# Fitting a minibinder to an anti-sigma factor antagonist

This site on a bacterial anti-sigma factor antagonist mixes exposed hydrophobic side chains with hydroxyls and charges. A binder has to cover the greasy patches while repaying polar groups for the water it displaces.

Target: MSLEIQIHKNIGAQNSDAVTVNLAGSLDTATAPDLERQLAPVLSGSVKDMIFDLAQLKFISSAGLRIFAAARKTLREHHGQASFVHMQPQIQEVFEIIRSLPGVAVFQDEAELDQYLAARQHSHAS

Starting binder, three helices in 63 residues: SKEEIARRLKSVLTKMDDVLYLMFENGYKNPKLKKQYKRLFKKYDELMKEFGGDDEELFAYFQ

Co-folded model of the target and the binder:
């Protein structure tokens, strides 16, 4: 499986601290290292908002979710945030599978994860 | 060594991806696949404790 990663800084004075990460394909154990490597220099910079655009993401595994969790943690340490938008329904089903497996902890709270992702997509931008 | 533990972690994670994909393809209702995923995750968790690093360090060994 393959993953295409495109990282865009928002062009404009108002959003110079924001970065959009477009993901297409499969984010799994084989592709997660490439994403982590590309995110590292961005996360070490001055970014405040990292927006993961998941419109073309077809599959995600626990390795991929751990990258999202690590990015979110790093951004919170710098008083920023990670956002996840345009999540396809099948990706939400993968979250439900992982949520149904006690002891598979990717996020601190399963209900918090559901609310967080749903709230980010609840903007009616679907 | 950390290299050997990382290699074992990559193997376990890859197997977890395969099982998760099968659950995705087969409607997420197969209790055997859920049980298999839980066993693999337990092994992953134990190996991660032995590895002693974080995901960033682990993924560096995968490259």
């Amino acid at each position: 499986m393959s993953l295409e990663i495109q990282i865009h800084k928002n062009i404009g004075a108002q959003n110079s601290d924001a970065v959009t990460v477009n993901l297409a394909g499969s984010l799994d154990t084989a592709t997660a290292p490439d994403l982590e490597r590309q995110l590292a220099p961005v996360l070490s910079g001055s970014v405040k908002d990292m927006i993961f655009d998941l419109a073309q993401l077809k599959f995600i595994s626990s390795a991929g979710l751990r990258i999202f969790a690590a990015a979110r943690k790093t951004l919170r340490e710098h008083h920023g945030q990670a956002s996840f938008v345009h999540m396809q329904p099948q990706i939400q089903e993968v979250f439900e599978i992982i949520r149904s497996l006690p002891g598979v902890a990717v996020f601190q709270d399963e209900a918090e994860l559901d609310q967080y992702l749903a709230a980010r997509q609840h903007s009616h931008a679907s | 060594s950390k290299e050997e533990i990382a290699r074992r972690l990559k193997s376990v994670l890859t197997k977890m991806d395969d099982v998760l994909y099968l659950m995705f393809e087969n409607g997420y209702k197969n209790p055997k696949l859920k049980k298999q995923y839980k066993r693999l995750f337990k092994k992953y968790d134990e190996l991660m404790k032995e590895f002693g690093g974080d995901d960033e360090e682990l993924f560096a060994y995968f490259q």

All structures and outcomes here come from computation, with no experiment behind them. Each candidate carries mutations in the binder and is compared with the working design, the best so far.

## The helices and the target's loops

What comes of glutamine in place of Asp17, glutamate in place of Lys34 and glutamine in place of Phe41? The candidate is predicted to bind far worse, with no dependable placement. Asp17, on helix 1, normally hydrogen-bonds to target Thr29 and Ser61. The two helix 2 mutations put polar groups where the binder meets target Leu101 and Val104.

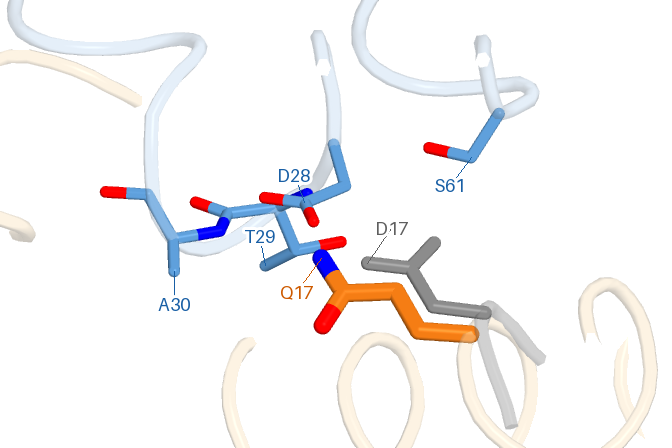
Glutamine (orange) in place of Asp17 (gray), near target Asp28, Thr29 and Ser61 (blue). These views use one predicted model apiece and draw its polar contacts as dashes; the description keeps to bonds found in a majority of the models.

How does the binder fare with tyrosine in place of Leu20, phenylalanine in place of Tyr44 and leucine in place of Phe59? These are predicted to be very damaging, leaving the pose uncertain. Tyrosine may crowd Leu20's space among target Phe59, Val94 and Ile97. Phenylalanine lacks the hydroxyl for bonding to target Arg66, and leucine offers helix 3 less surface against target Pro33 and Ile67.

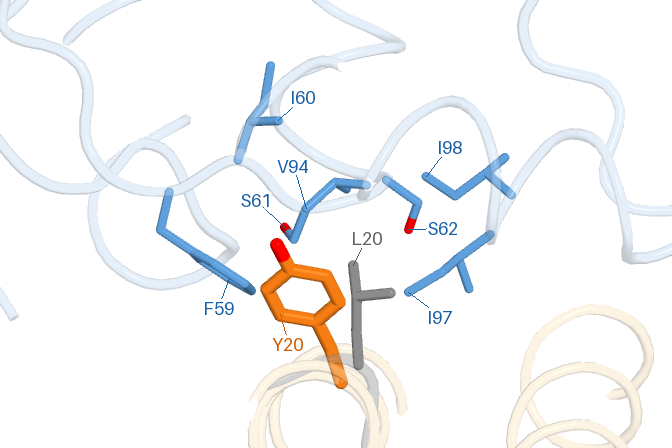
Tyrosine in place of Leu20, with target Phe59, Val94 and Ile97.

What about isoleucine in place of both Asp17 and Phe41? Predicted binding diminishes sharply, and no clear complex emerges. Isoleucine removes a negative charge near target Asp28, but its side chain cannot hydrogen-bond to target Thr29. The ring against target Val104 goes too.

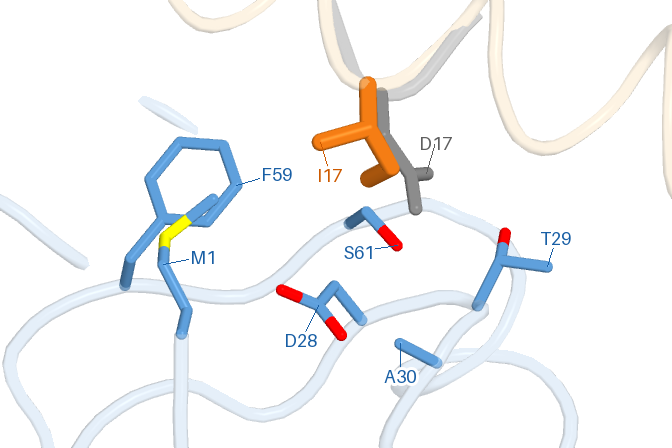
Isoleucine in place of Asp17, with target Asp28, Thr29 and Ser61.

## The binder's loop and the polar contacts

What follows from arginine in place of Tyr28, tyrosine in place of Lys38 and glutamate in place of Gln63? The candidate is predicted to bind worse. Arg28, in the loop after helix 1, stays against target Ile97 and adds a salt bridge to target Glu93, while Tyr38 reaches target Pro102. However, Leu13 loses its backbone hydrogen bond to target Thr29, which may outweigh those gains.

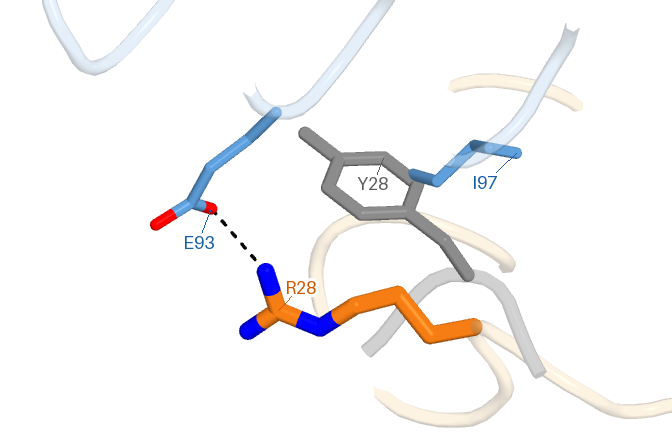
Arginine in place of Tyr28, with target Glu93 and Ile97.

How does helix 1 take arginine in place of Lys10, glutamate in place of Asp17 and arginine in place of Phe24? The set is predicted to be damaging, and the binding geometry is unresolved. Glutamate keeps the charge beside target Thr29 but extends its reach. Arg24 replaces a ring that rests on target Phe59.

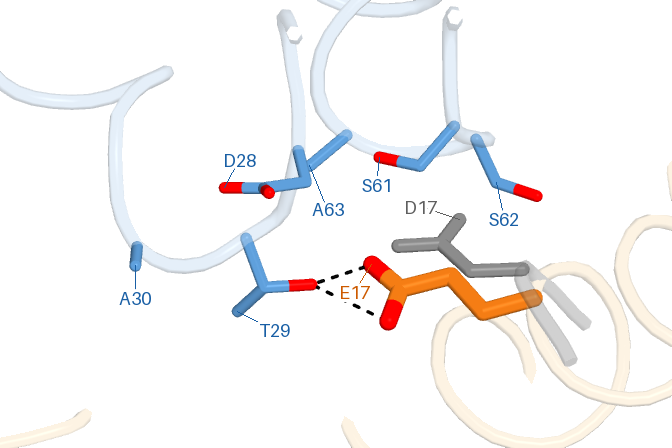
Glutamate in place of Asp17, with target Asp28, Thr29 and Ser61.

What results from leucine in place of Tyr28, histidine in place of Tyr37 and leucine in place of Phe41? Binding is predicted to diminish. Leu28 adds contact with target Gln90 and Glu93. But His37 trades target Leu101 and Val104 for Ile98, and Leu41 only grazes the surface, suggesting that helix 2 needs its larger rings.

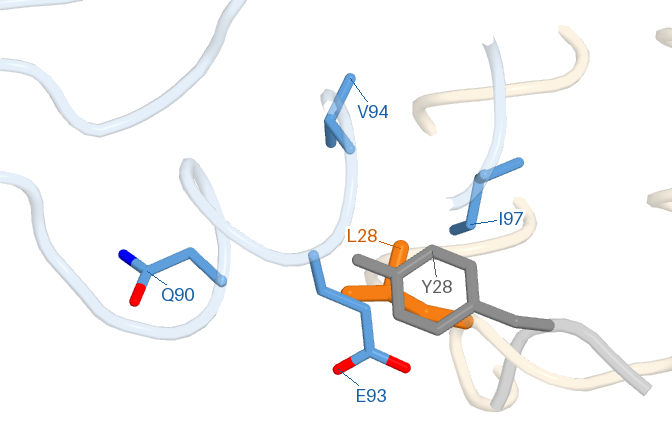
Leucine in place of Tyr28, with target Gln90, Glu93 and Ile97.

Now consider tyrosine in place of Leu13, glutamate in place of Asp17 and arginine in place of Lys34: what happens? The model predicts much worse binding and settles on no reliable orientation. Leu13 and Asp17 both hold target Thr29, so enlarging them together could push helix 1 away.

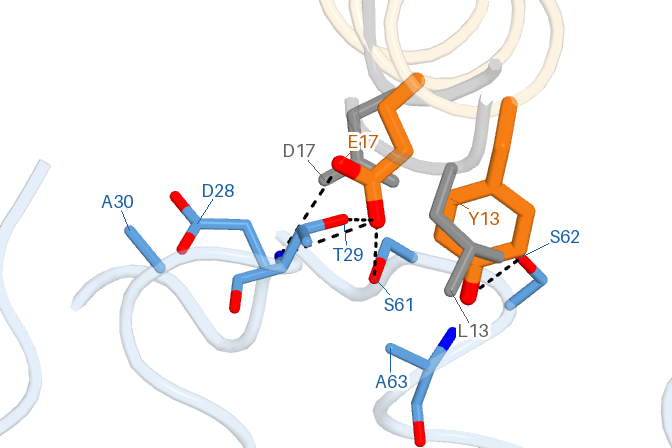
Tyrosine in place of Leu13 and glutamate in place of Asp17, around target Thr29.

What is the effect of tyrosine in place of both Asp17 and Asp55, with asparagine in place of Glu56? It is predicted to be severely damaging, with the pose in doubt. Asn56 removes a charge near target Glu36, but Tyr55 cannot keep helix 3's salt bridge to target Arg66. Tyr17 brings a bulky ring to the hydrogen-bonding site at target Thr29.

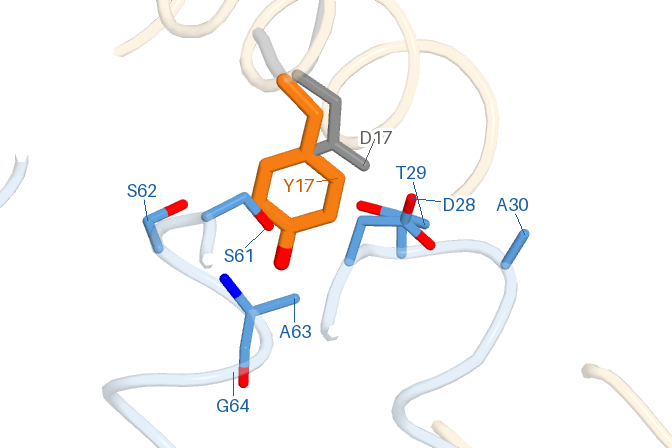
Tyrosine in place of Asp17, with target Asp28, Thr29 and Ser61.

## The hydrophobic face

How do alanine in place of Met23, phenylalanine in place of Tyr28 and isoleucine in place of Phe41 perform? They are predicted to diminish binding greatly and yield no trustworthy structure of the complex. Ala23 probably uncovers part of target Ile97, while branched Ile41 may fit poorly where a flat ring meets target Gly103 and Val104.

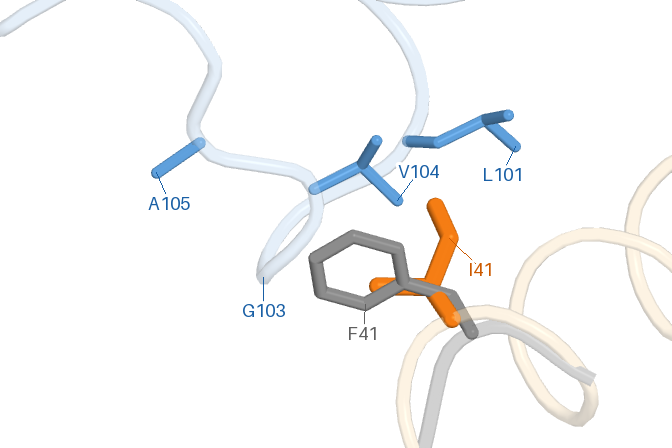
Isoleucine in place of Phe41, with target Leu101, Gly103 and Val104.

What if the binder has methionine in place of Phe41, valine in place of Tyr44 and glutamine in place of Asp55? It is predicted to bind far worse, without a well-defined position. One ring leaves target Val104, and target Arg66 loses both its aromatic partner and its counter-charge.

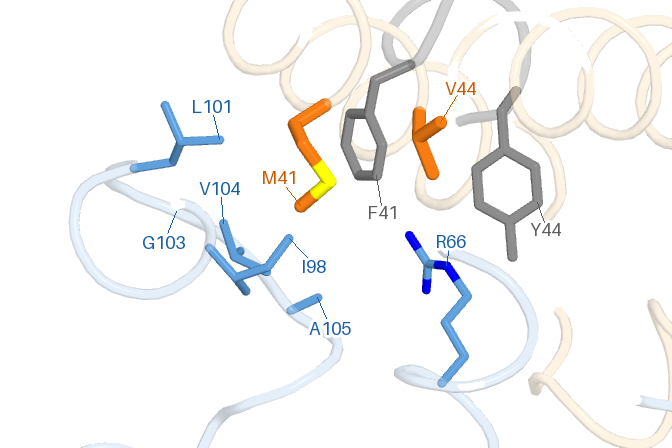
Methionine in place of Phe41 and valine in place of Tyr44, with target Arg66 and Val104.

And phenylalanine in place of Met16, glutamate in place of Leu20 and glycine in place of Tyr21? These too are predicted to be highly damaging, and docking is uncertain. Glu20 would bury a charge beside target Val94 and Ile97. Glycine removes the side chain lying on target Phe59 and tends to loosen helices.

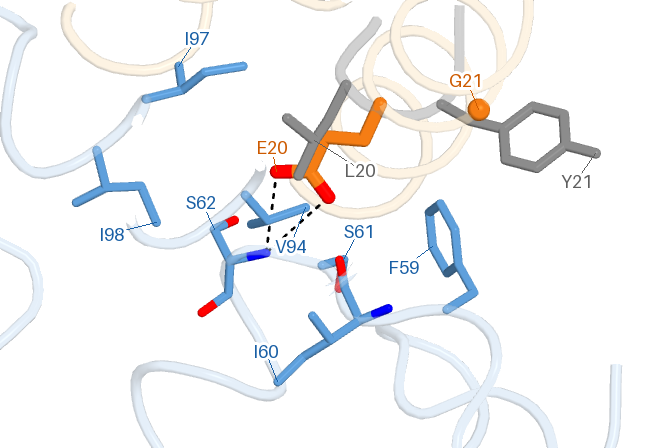
Glutamate in place of Leu20 and glycine in place of Tyr21, with target Phe59, Val94 and Ile97.

What comes of glutamate in place of both Met16 and Phe24, with asparagine in place of Asp45? Together they are predicted to boost binding greatly, and this becomes the working design. Met16 only brushes target Ser62, whereas Glu16 hydrogen-bonds to it. Glu24 gives up most of the ring's contact, and Asn45, on helix 2, grazes target Pro102. Tyr37 shifts onto target Ile97 and Ile98. The new bond plausibly helps, but no mutation is tested alone.

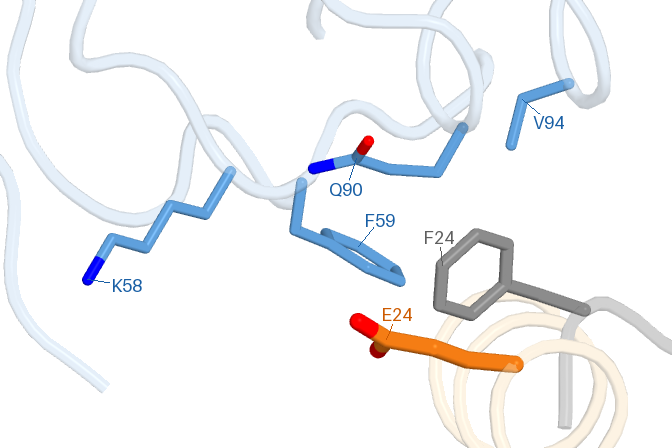
Glutamate in place of Phe24, with target Lys58, Phe59 and Gln90.

## The edges of the site

How does this design respond to glutamate in place of Tyr21 and lysine in place of Tyr28? It is predicted to bind much worse. Glu21 loses tyrosine's newly formed hydrogen bond to target Asp28. Lys28 pairs with target Glu93 but leaves target Ile97, as does Tyr37. The salt bridge seems a poor exchange for hydrophobic cover.

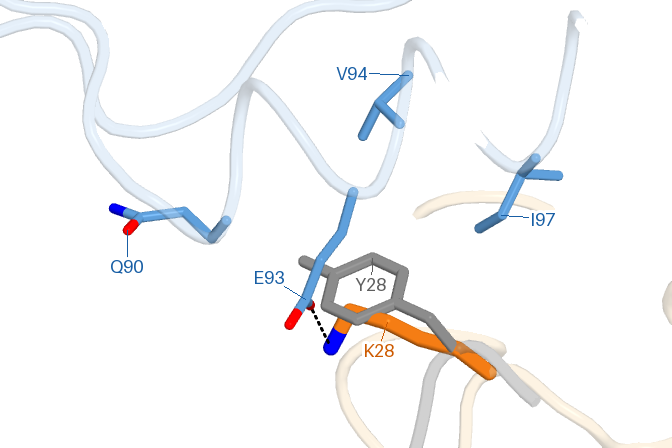
Lysine in place of Tyr28, with target Glu93 and Ile97.

What about arginine in place of both Tyr21 and Lys34? The pair is predicted to be advantageous and is carried forward. Arg21 keeps contact with target Met1 and Phe59, and hydrogen-bonds to target Ser26 instead of Asp28. Its positive charge probably suits that acidic neighborhood. Arg34 just reaches target Ile97, where lysine has no lasting contact.

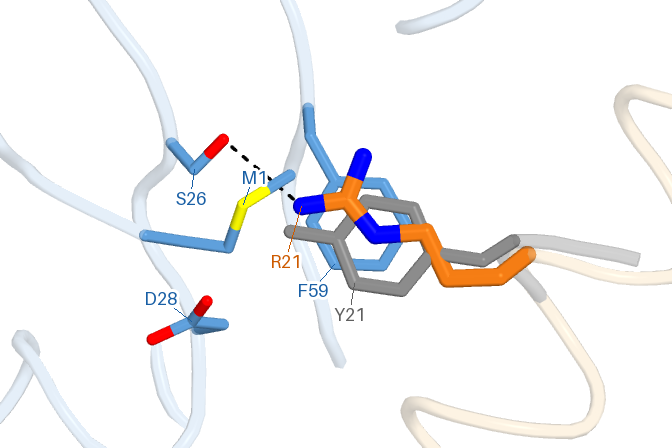
Arginine in place of Tyr21, with target Ser26, Asp28 and Phe59.

What follows from glutamate in place of Thr14, glycine in place of Lys29 and alanine in place of Glu56? The candidate is predicted to bind better and becomes the working design. Glu14, on helix 1, makes fuller contact with target Thr29, and Ala56 likely relieves repulsion from target Glu36. Loop position 29 has no steady contact either way. The gain comes despite Asp17 losing its bond to target Ser61.

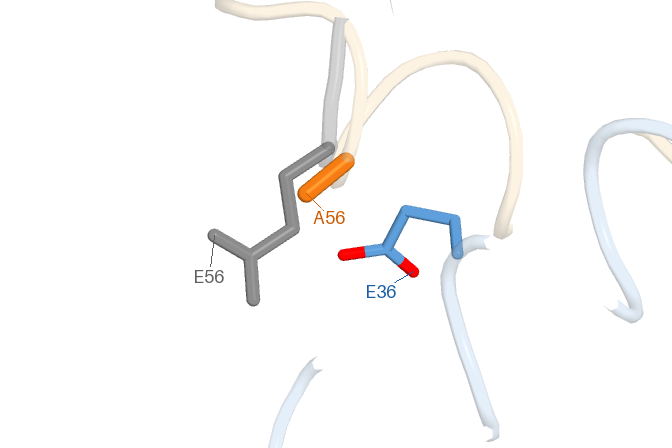
Alanine in place of Glu56, with target Glu36.

How do glutamate in place of Asp17 and arginine in place of Phe41 fare here? Predicted binding diminishes steeply. Glu17 restores the bond to target Ser61, but Leu13's bond to target Thr29 and a salt bridge from Arg21 to target Asp28 disappear. Arg41 bonds to target Ser62 while abandoning target Ile98 and Leu101, the ring's current partners.

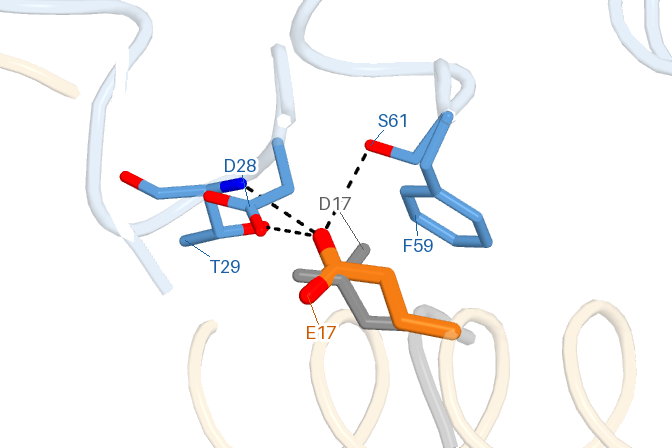
Glutamate in place of Asp17, with target Asp28, Thr29 and Ser61.

What happens with tryptophan in place of Leu13, alanine in place of Glu16 and glutamine in place of Glu24? The combination is predicted to be very damaging, with no convincing pose. Tryptophan may be too large beside target Thr29, and alanine's side chain cannot bond to target Ser62.

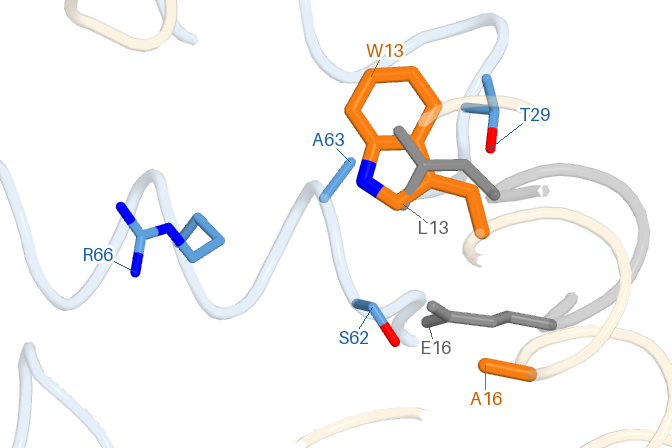
Tryptophan in place of Leu13 and alanine in place of Glu16, with target Thr29 and Ser62.

What results from aspartate in place of Glu14, arginine in place of Met23 and leucine in place of Tyr44? The candidate is predicted to bind far worse. The shorter Asp14 and Leu44 nearly lose touch with target Thr29 and Arg66, respectively. Arg23 still meets target Ile97, but brings a charge to that nonpolar surface. New hydrogen bonds to target Ser61 and Ser62 apparently do not compensate.

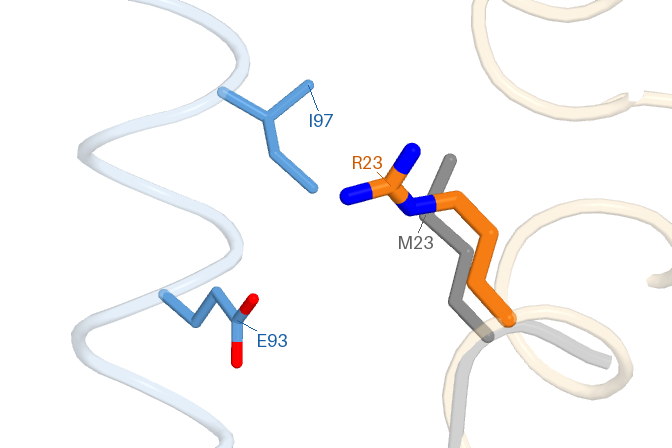
Arginine in place of Met23, with target Glu93 and Ile97.

## The interface as a whole

The best design carries Glu14, Glu16, Arg21, Glu24, Gly29, Arg34, Asn45 and Ala56. It has a confidently modelled interface and is predicted to bind far better than the start.

Its sequence: SKEEIARRLKSVLEKEDDVLRLMEENGYGNPKLRKQYKRLFKKYNELMKEFGGDDAELFAYFQ

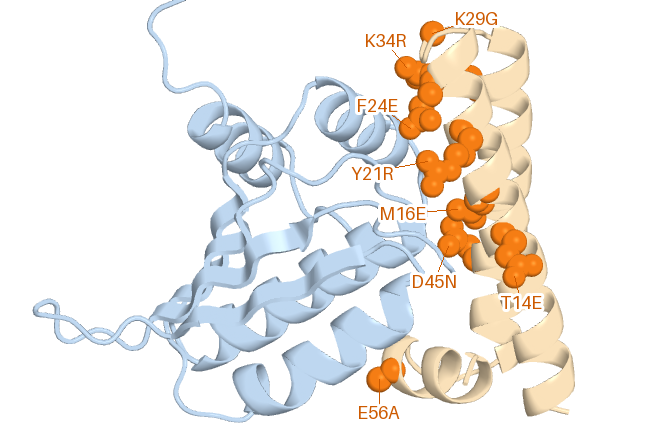
The final complex, with the target pale blue, the binder pale orange and the mutated side chains as orange spheres.

Because mutations come in groups, each position's preference is an inference. On helix 1, the predictions favor Leu13, Glu14 and short Asp17 around target Thr29, a hydrogen-bond acceptor at 16 for target Ser62, and Arg21 beside target Ser26 and Asp28.

They also favor hydrophobic cover: binder Leu20 on target Phe59 and Val94, and binder Met23, Tyr28, Tyr37 and Phe41 across target Ile97, Ile98 and Leu101. Binder Tyr44 and Asp55 flank target Arg66, while binder Phe59 rests on target Pro33 and Ile67.

The predictions argue against replacing Asp17 or Phe41, enlarging Leu13, putting charge at binder position 20, keeping an acid opposite target Glu36, or trading Tyr28 for a salt bridge.